# Reading a minibinder interface with a sigma70 factor

The target is an RNA polymerase sigma70 factor from Bacteroidota, possibly a single domain of it. Its binding site spans helices and loops, mixing hydrophobic side chains with polar and charged ones.

Target sequence: MEEQLFLKNINANKGIILKIVNLYADDSEDRKDLYQEIIYQAWKAVQGFKGEAKFSTWLYKISLNVSLTYLGKLKKHVKTFKNISIPAYEMPKELSERSDRLYRAIRQLNEVDRGLIMLHLDGYDNASISEITGITKNNAGVKLYRIKQQLTDILNKK

Starting minibinder, 69 residues: MTREEVEKLARKAIKLYYSGNSYNTEAGKKKRKKAFEIIEELEGYPYSDEIIEDAKMKVFLERFEKYLQ

In silico complex, binder last:
Amino acid sequence: MEEQLFLKNINANKGIILKIVNLYADDSEDRKDLYQEIIYQAWKAVQGFKGEAKFSTWLYKISLNVSLTYLGKLKKHVKTFKNISIPAYEMPKELSERSDRLYRAIRQLNEVDRGLIMLHLDGYDNASISEITGITKNNAGVKLYRIKQQLTDILNKK
Amino acid sequence: MTREEVEKLARKAIKLYYSGNSYNTEAGKKKRKKAFEIIEELEGYPYSDEIIEDAKMKVFLERFEKYLQ
């Protein structure tokens, strides 16, 4: 895949990356670093992308994998795309407050469960989650039920 | 089209996308294809990018709230 087409596909799917960095990085500088790292790793892997899945699903896999290793520490960056930065977007205040409440609750889950709930909320069924994460279909269902109880408890605390 | 009409169609398309909740089923692929067609027609309208992104977050939050029920 040529660089121009890759960057077009990234821009079309930036919402996946933005949601993931919001869950796995706490401050604006770490979010910028993780955003750049995801794009860098996606670019390194894109020559192996055969189109067997949608680009969005493939990017989701990479975003989650990079983010899980990010929680240990960021690796030294190789500057591949110096003009790429995290997009500026200003959400209406009411919507931003609801979004923040959701993300604060999900961040209290363990790192694997964060990825699981995000895939579920983005419309992936348990079979698809199984193919993306390697968790069995039945185990994904059990984890999602447990996650529901955990999030309900978190959101009911005052 | 008015802003409210663009918002309504964007929400419809996003909900249709999520109702195709397996990327591997033929029914799911058909729903996602229809959802993309609606979004493409909206991209010609003023402020459509912001309206679509707001609608994506609103539907995502609604799915979260429903999941907890």
């Amino acid at each position: 895949m040529e660089e121009q087409l890759f960057l077009k596909n990234i821009n079309a799917n930036k919402g996946i990356i933005l949601k993931i960095v919001n869950l796995y990085a706490d401050d604006s500088e770490d979010r910028k670093d993780l955003y750049q790292e995801i794009i860098y790793q996606a670019w390194k892997a894109v020559q192996g992308f055969k189109g067997e899945a949608k680009f969005s699903t493939w990017l989701y896999k990479i975003s989650l994998n990079v983010s899980l290793t990010y929680l240990g520490k960021l690796k030294k960056h190789v500057k591949t795309f110096k003009n790429i930065s995290i997009p500026a977007y200003e959400m209406p205040k009411e919507l931003s407050e609801r979004s923040d409440r959701l993300y604060r609750a999900i961040r209290q889950l363990n790192e694997v469960d964060r990825g699981l709930i995000m895939l579920h909320l983005d419309g992936y069924d348990n079979a698809s989650i199984s193919e993306i994460t390697g968790i069995t279909k039945n185990n994904a269902g059990v984890k999602l039920y447990r996650i529901k109880q955990q999030l309900t408890d978190i959101l009911n605390k005052k | 089209m008015t802003r409210e009409e663009v918002e309504k169609l964007a929400r419809k398309a996003i909900k249709l996308y999520y109702s195709g909740n397996s990327y591997n089923t033929e029914a799911g692929k058909k729903k996602r294809k229809k959802a993309f067609e609606i979004i493409e027609e909206l991209e010609g309208y003023p402020y459509s990018d912001e309206i679509i992104e707001d609608a994506k977050m609103k539907v995502f939050l609604e799915r979260f709230e429903k999941y907890l029920q």

Every structure here is modeled, and every verdict on binding is a prediction drawn from those models, not a measurement. Each candidate makes one or two swaps in the incumbent, the best binder design so far.

## R63→V

What happens when valine replaces this arginine in binder helix 3?

Result: The candidate underperforms in silico by a wide margin. R63 rests against target L121 and hydrogen-bonds to the backbone of target H120 and L121. Valine's side chain cannot make such bonds, which may explain why no reliable binding arrangement emerges.

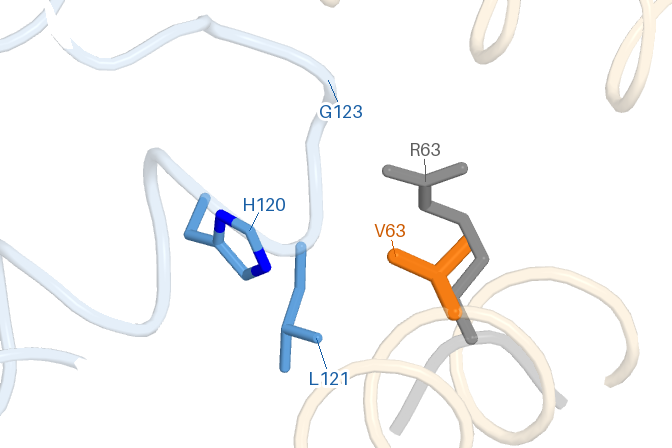
R63→V overlaid on the incumbent's pose, with the old side chain gray, the new one orange, and target H120, L121 and G123 blue. The close-ups each come from a single predicted structure, whose polar contacts are dashed; the text counts only contacts that most of the models share.

## D54→A

How does trimming this helix 3 aspartate affect the design?

Result: The candidate is about level by the score, so D54 stays. Its hydrogen bond to target Y89 and packing against P92 and L95 give way to glancing contact with target M91 and L95. Some contacts elsewhere also disappear, apparently at little cost.

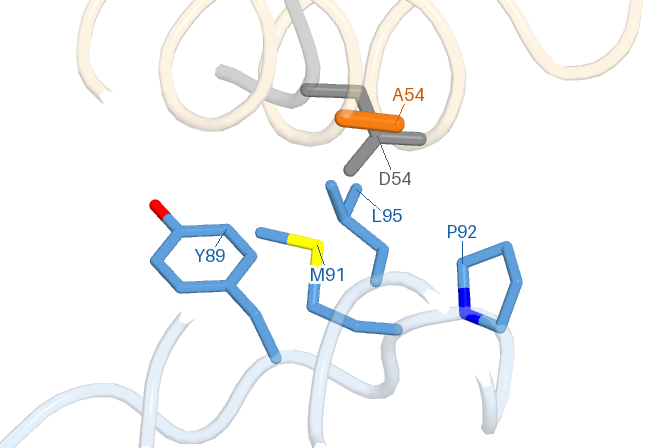
D54→A beside target Y89, M91, P92 and L95.

## Y23→L and L68→R

What comes of a leucine in the binder's loop and an arginine in helix 3?

Result: The predicted effect is strongly negative. In the incumbent, Y23 touches target T57 and S128, and L68 touches target L151; the candidate cannot be placed with confidence. A charge beside that hydrophobic leucine may be unfavorable, but either swap could contribute.

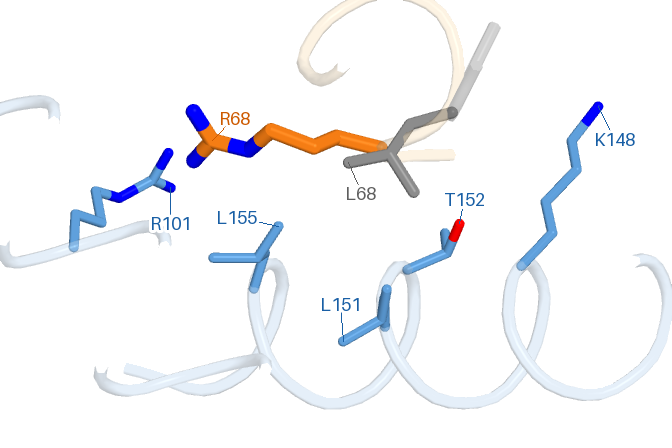
L68→R overlaid on the incumbent's pose near target K148, L151 and L155.

## M57→I

Can one hydrophobic side chain stand in for another in helix 3?

Result: This is a far poorer predicted binder, with no dependable modeled complex. M57 lies against target M91, L95 and S99. Flexible methionine plausibly fits where the shorter, branched isoleucine cannot.

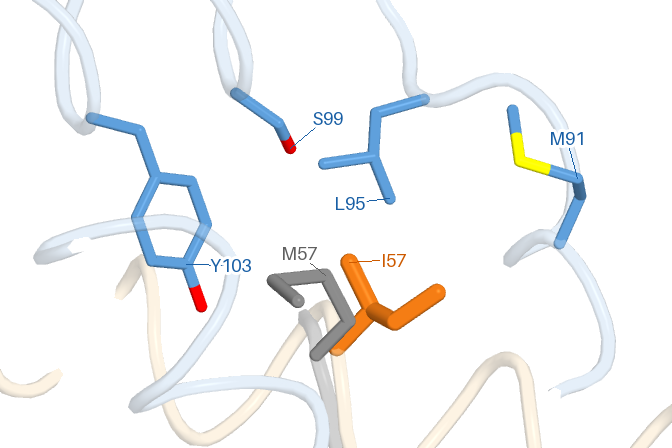
M57→I among target M91, L95, S99 and Y103.

## Y23→F and L68→E

What if the loop tyrosine loses its hydroxyl while position 68 turns acidic?

Result: The candidate is far inferior by the score, and its placement is uncertain. Phenylalanine retains the ring that meets target T57 and S128, while glutamate replaces the hydrophobic partner of target L151. Charge at binder position 68 is again a suspect, though unproven.

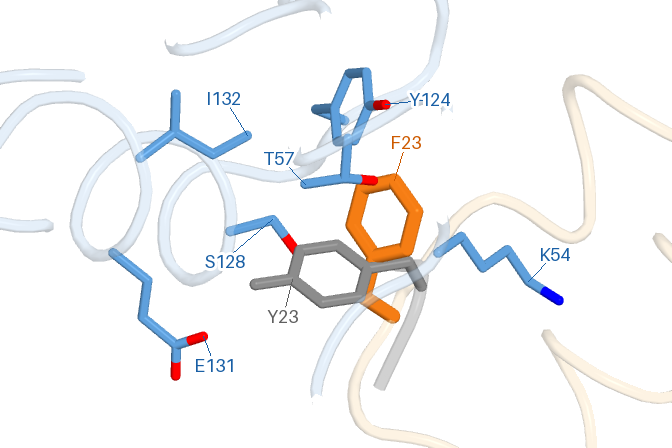
Y23→F overlaid on the incumbent's pose near target T57, Y124 and S128.

## L61→K

How does lysine fare at this helix 3 position?

Result: It underperforms badly in silico, yielding no convincing complex. L61 nestles against target R98 and L102, so lysine would likely put a positive charge beside both another positive charge and a nonpolar surface.

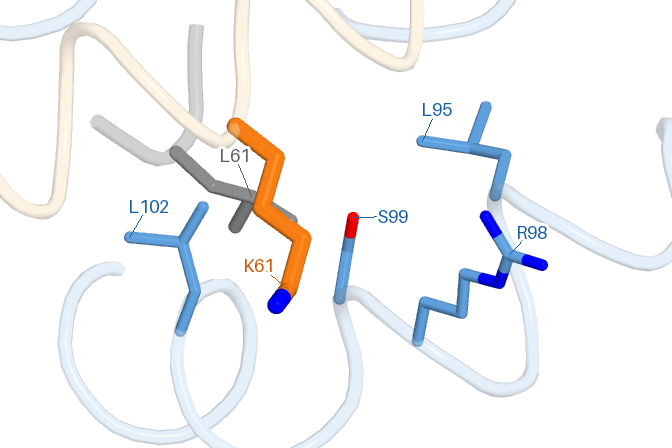
L61→K beside target L95, R98, S99 and L102.

## F60→L

What follows when a helix 3 aromatic ring gives way to leucine?

Result: The candidate outperforms in silico and becomes the incumbent. F60 contacts target L102, M118, L121 and D122, whereas L60 keeps only M118 and L121. Binder S22 moves its hydrogen bond from target D125 to the G123 backbone, and binder Y23 leaves target T57 and S128. The smaller side chain may let the binder settle differently, though the contacts alone do not explain the gain.

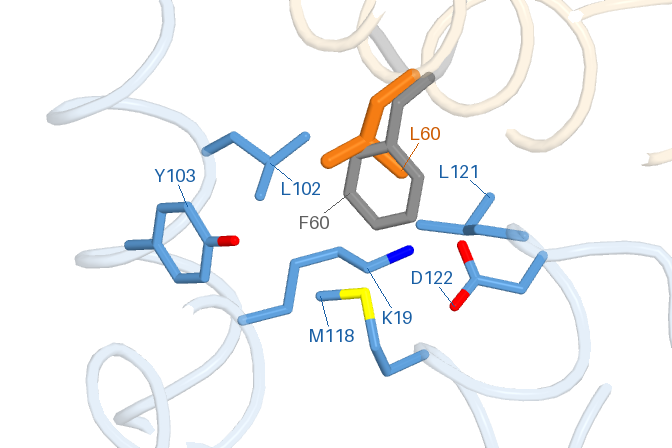
F60→L among target L102, M118, L121 and D122.

## Y67→E

Can glutamate take over from the tyrosine late in helix 3?

Result: The predicted effect is sharply negative, and no trustworthy pose remains. Y67 lies against target I117, H120, I147 and K148 and hydrogen-bonds to the backbone of target L144 and K148. Glutamate probably cannot replace that combination of broad ring and hydrogen-bond donor.

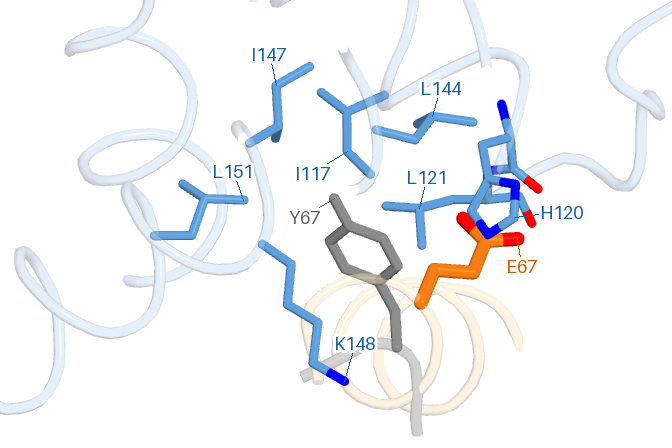
Y67→E overlaid on the incumbent's pose near target I117, H120, L144, I147 and K148.

## N21→Q and D49→K

What do a longer amide in helix 1 and a reversed charge in helix 3 do together?

Result: They give a better predicted binder, and both carry forward. Q21 keeps asparagine's hydrogen bond to the target D122 backbone and its contact with G123, and also reaches target Y124. Binder position 49 has no consistent target contact before or after. The added reach may help, but the swaps' effects cannot be separated.

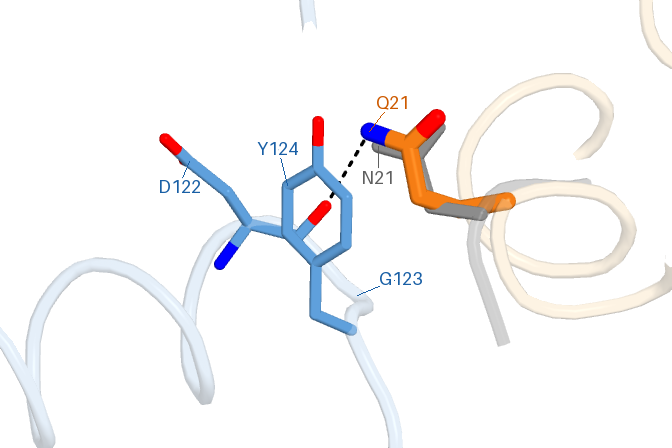
N21→Q beside target D122, G123 and Y124.

## Y23→L

How does the loop leucine behave on its own?

Result: The candidate is superior by the score and takes over as incumbent. Neither tyrosine nor leucine now touches the target consistently, and binder S22 loses its bond to the target G123 backbone, so the contacts leave the gain unexplained. Suspicion for the earlier paired loss shifts toward L68→R, although the incumbent has changed since then.

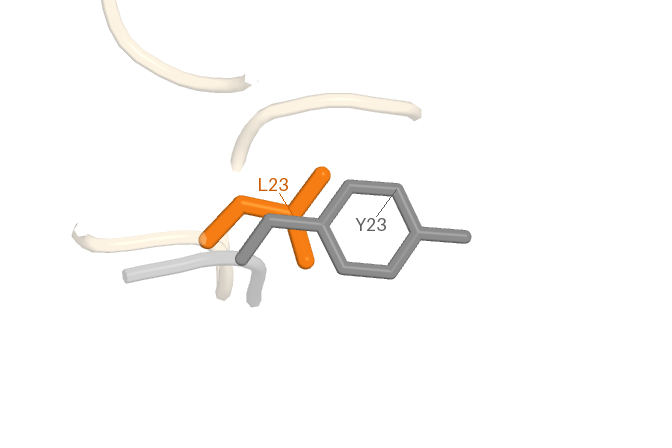
Y23→L, with no target residue near enough to draw.

## Q21→Y and F64→S

What if helix 1 gains a ring while helix 3 gives one up?

Result: This candidate is a much poorer predicted binder, without a credible pose. In the incumbent, Q21 hydrogen-bonds to target K54 and the D122 backbone, while F64 sits among target L102, I106, L121, L151 and L155. Small, polar serine would likely leave that hydrophobic patch unfilled, though Q21→Y may also matter.

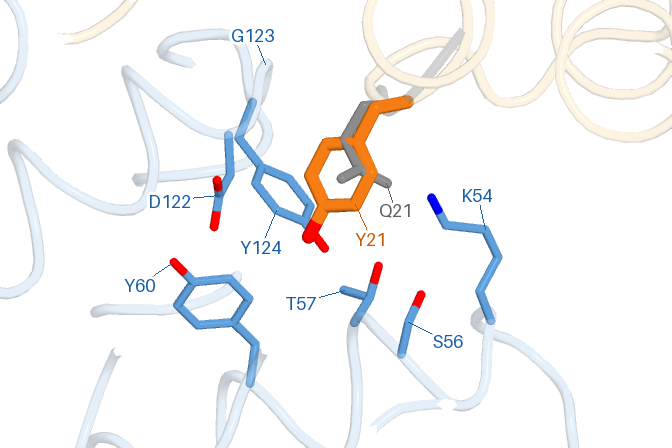
Q21→Y overlaid on the incumbent's pose near target K54, D122, G123 and Y124.

## Q21→L and L68→E

How does leucine at 21 combine with glutamate at 68?

Result: The pair underperforms heavily in silico, leaving the binding geometry unresolved. Leucine lacks the amide that bonds to target K54 and the D122 backbone, and glutamate would bring charge to target L151. Either change could be responsible.

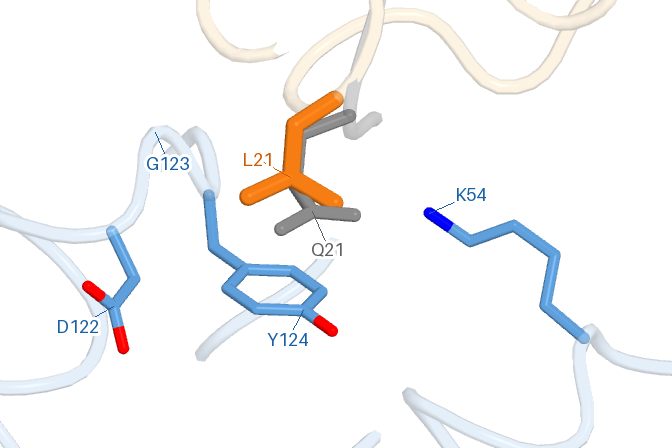
Q21→L overlaid on the incumbent's pose near target K54, D122, G123 and Y124.

## R32→E

What does reversing a charge in helix 2 do?

Result: The predicted effect is positive, and the swap is kept. R32 presses against the similarly charged target K54, whereas E32 hydrogen-bonds to target S56, so relief of repulsion is a reasonable explanation. Binder Y18, Q21 and T25 gain hydrogen bonds to target K19, Y124 and the E52 backbone, respectively. Meanwhile, binder Q21 loses backbone-mediated bonds with target K54 and D122, and binder S22 loses a bond to target D125.

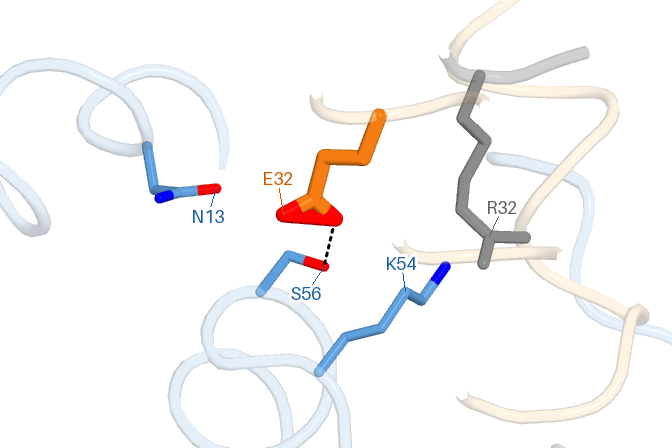
R32→E beside target N13, K54 and S56.

## Q21→N and F64→Y

What happens with a shorter amide at 21 and an added hydroxyl at 64?

Result: By the score, the candidate is far inferior, and it finds no reliable placement. Asparagine may fall short of Q21's bonds to target K54 and Y124, yet earlier incumbents dock with N21. That suggests, without isolating it, a cost for burying a hydroxyl among the target leucines and I106 around binder F64.

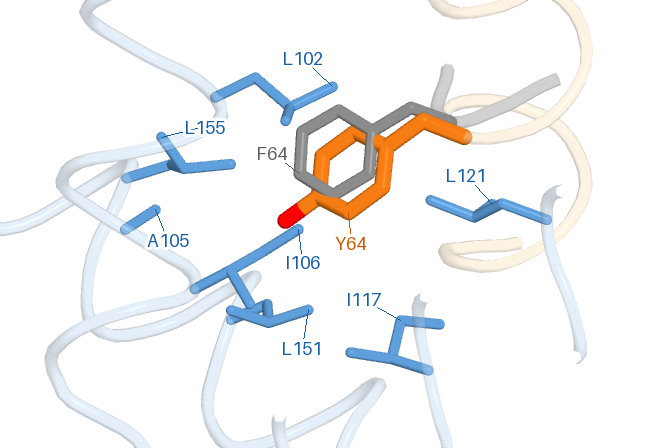
F64→Y overlaid on the incumbent's pose among target L102, I106, L121, L151 and L155.

## K29→Q

Does neutralizing this helix 2 lysine matter?

Result: The predicted effect is roughly neutral, and the incumbent stands. Glutamine keeps the contact with target K54 but drops the hydrogen bond to the target G51 backbone, suggesting that this bond adds little overall.

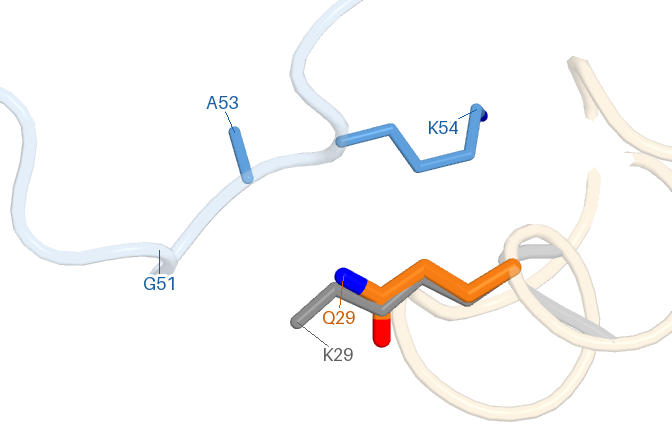
K29→Q beside target G51, A53 and K54.

## E32→R and E50→Q

What if arginine returns to 32 while a helix 3 glutamate becomes glutamine?

Result: The candidate underperforms in silico. R32 again sits near target K54, and the bond to target S56 disappears. Q50 keeps its predecessor's contact with target Y89 and adds a bond to the E90 backbone. Given the earlier single swap at 32, renewed repulsion is the likelier cause.

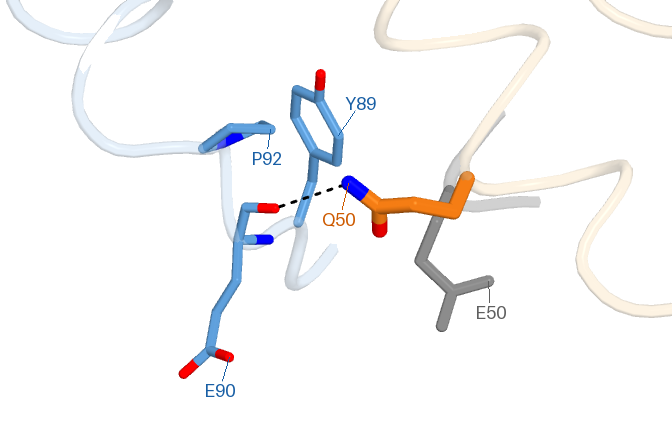
E50→Q beside target Y89, E90 and P92.

## Y18→K and G28→Y

How do a lysine in helix 1 and a tyrosine in helix 2 fare together?

Result: They make a far poorer predicted binder. Y18 hydrogen-bonds to target K19 and D122; K18 forms a salt bridge with D122 but approaches the positive K19. Binder Y28 packs against and bonds to target K54, which glycine only grazes, while binder T25 loses its contacts with target E52 and A53. Repulsion or added bulk may outweigh the new bonds.

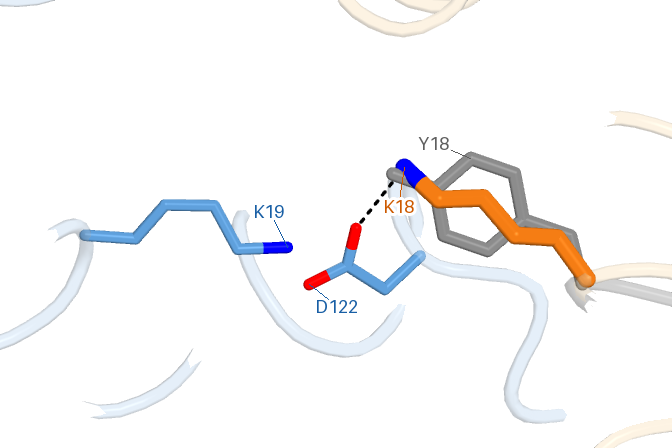
Y18→K beside target K19 and D122.

## The resulting design

The best design carries N21→Q, Y23→L, R32→E, D49→K and F60→L. It is a far better predicted binder than the start, with a confidently modeled interface.

Final sequence: MTREEVEKLARKAIKLYYSGQSLNTEAGKKKEKKAFEIIEELEGYPYSKEIIEDAKMKVLLERFEKYLQ

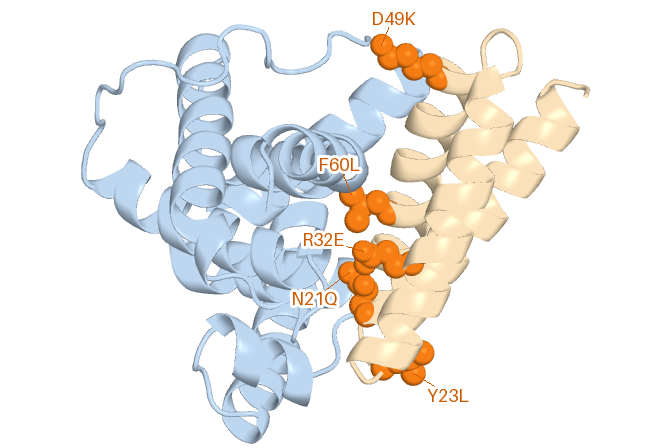
The whole final complex, with the target pale blue, the binder pale orange, and side chains that differ from the start as orange spheres.

## What this target wants from a binder

The predictions favor a closely fitted hydrophobic face on binder helix 3: flexible M57, leucines at 60 and 61, and phenylalanine at 64, together covering the target surface around L95, L102, L121 and L151. Alongside it, they favor binder R63 and Y67, large side chains that both pack and donate hydrogen bonds to the target backbone.

Around target K19, K54, S56 and D122 to Y124, the models favor polar binder partners: tyrosine at 18, an amide at 21 and glutamate at 32, although only position 32 is tested alone. Leucine is preferred to tyrosine at binder position 23 for unclear reasons, while positions 29 and 54 each tolerate losing a hydrogen bond.

The predictions argue against arginine at 32 beside target K54, isoleucine at 57, lysine at 61, valine at 63 and glutamate at 67. Paired swaps also suggest keeping hydroxyls out of binder position 64 and either charge out of position 68.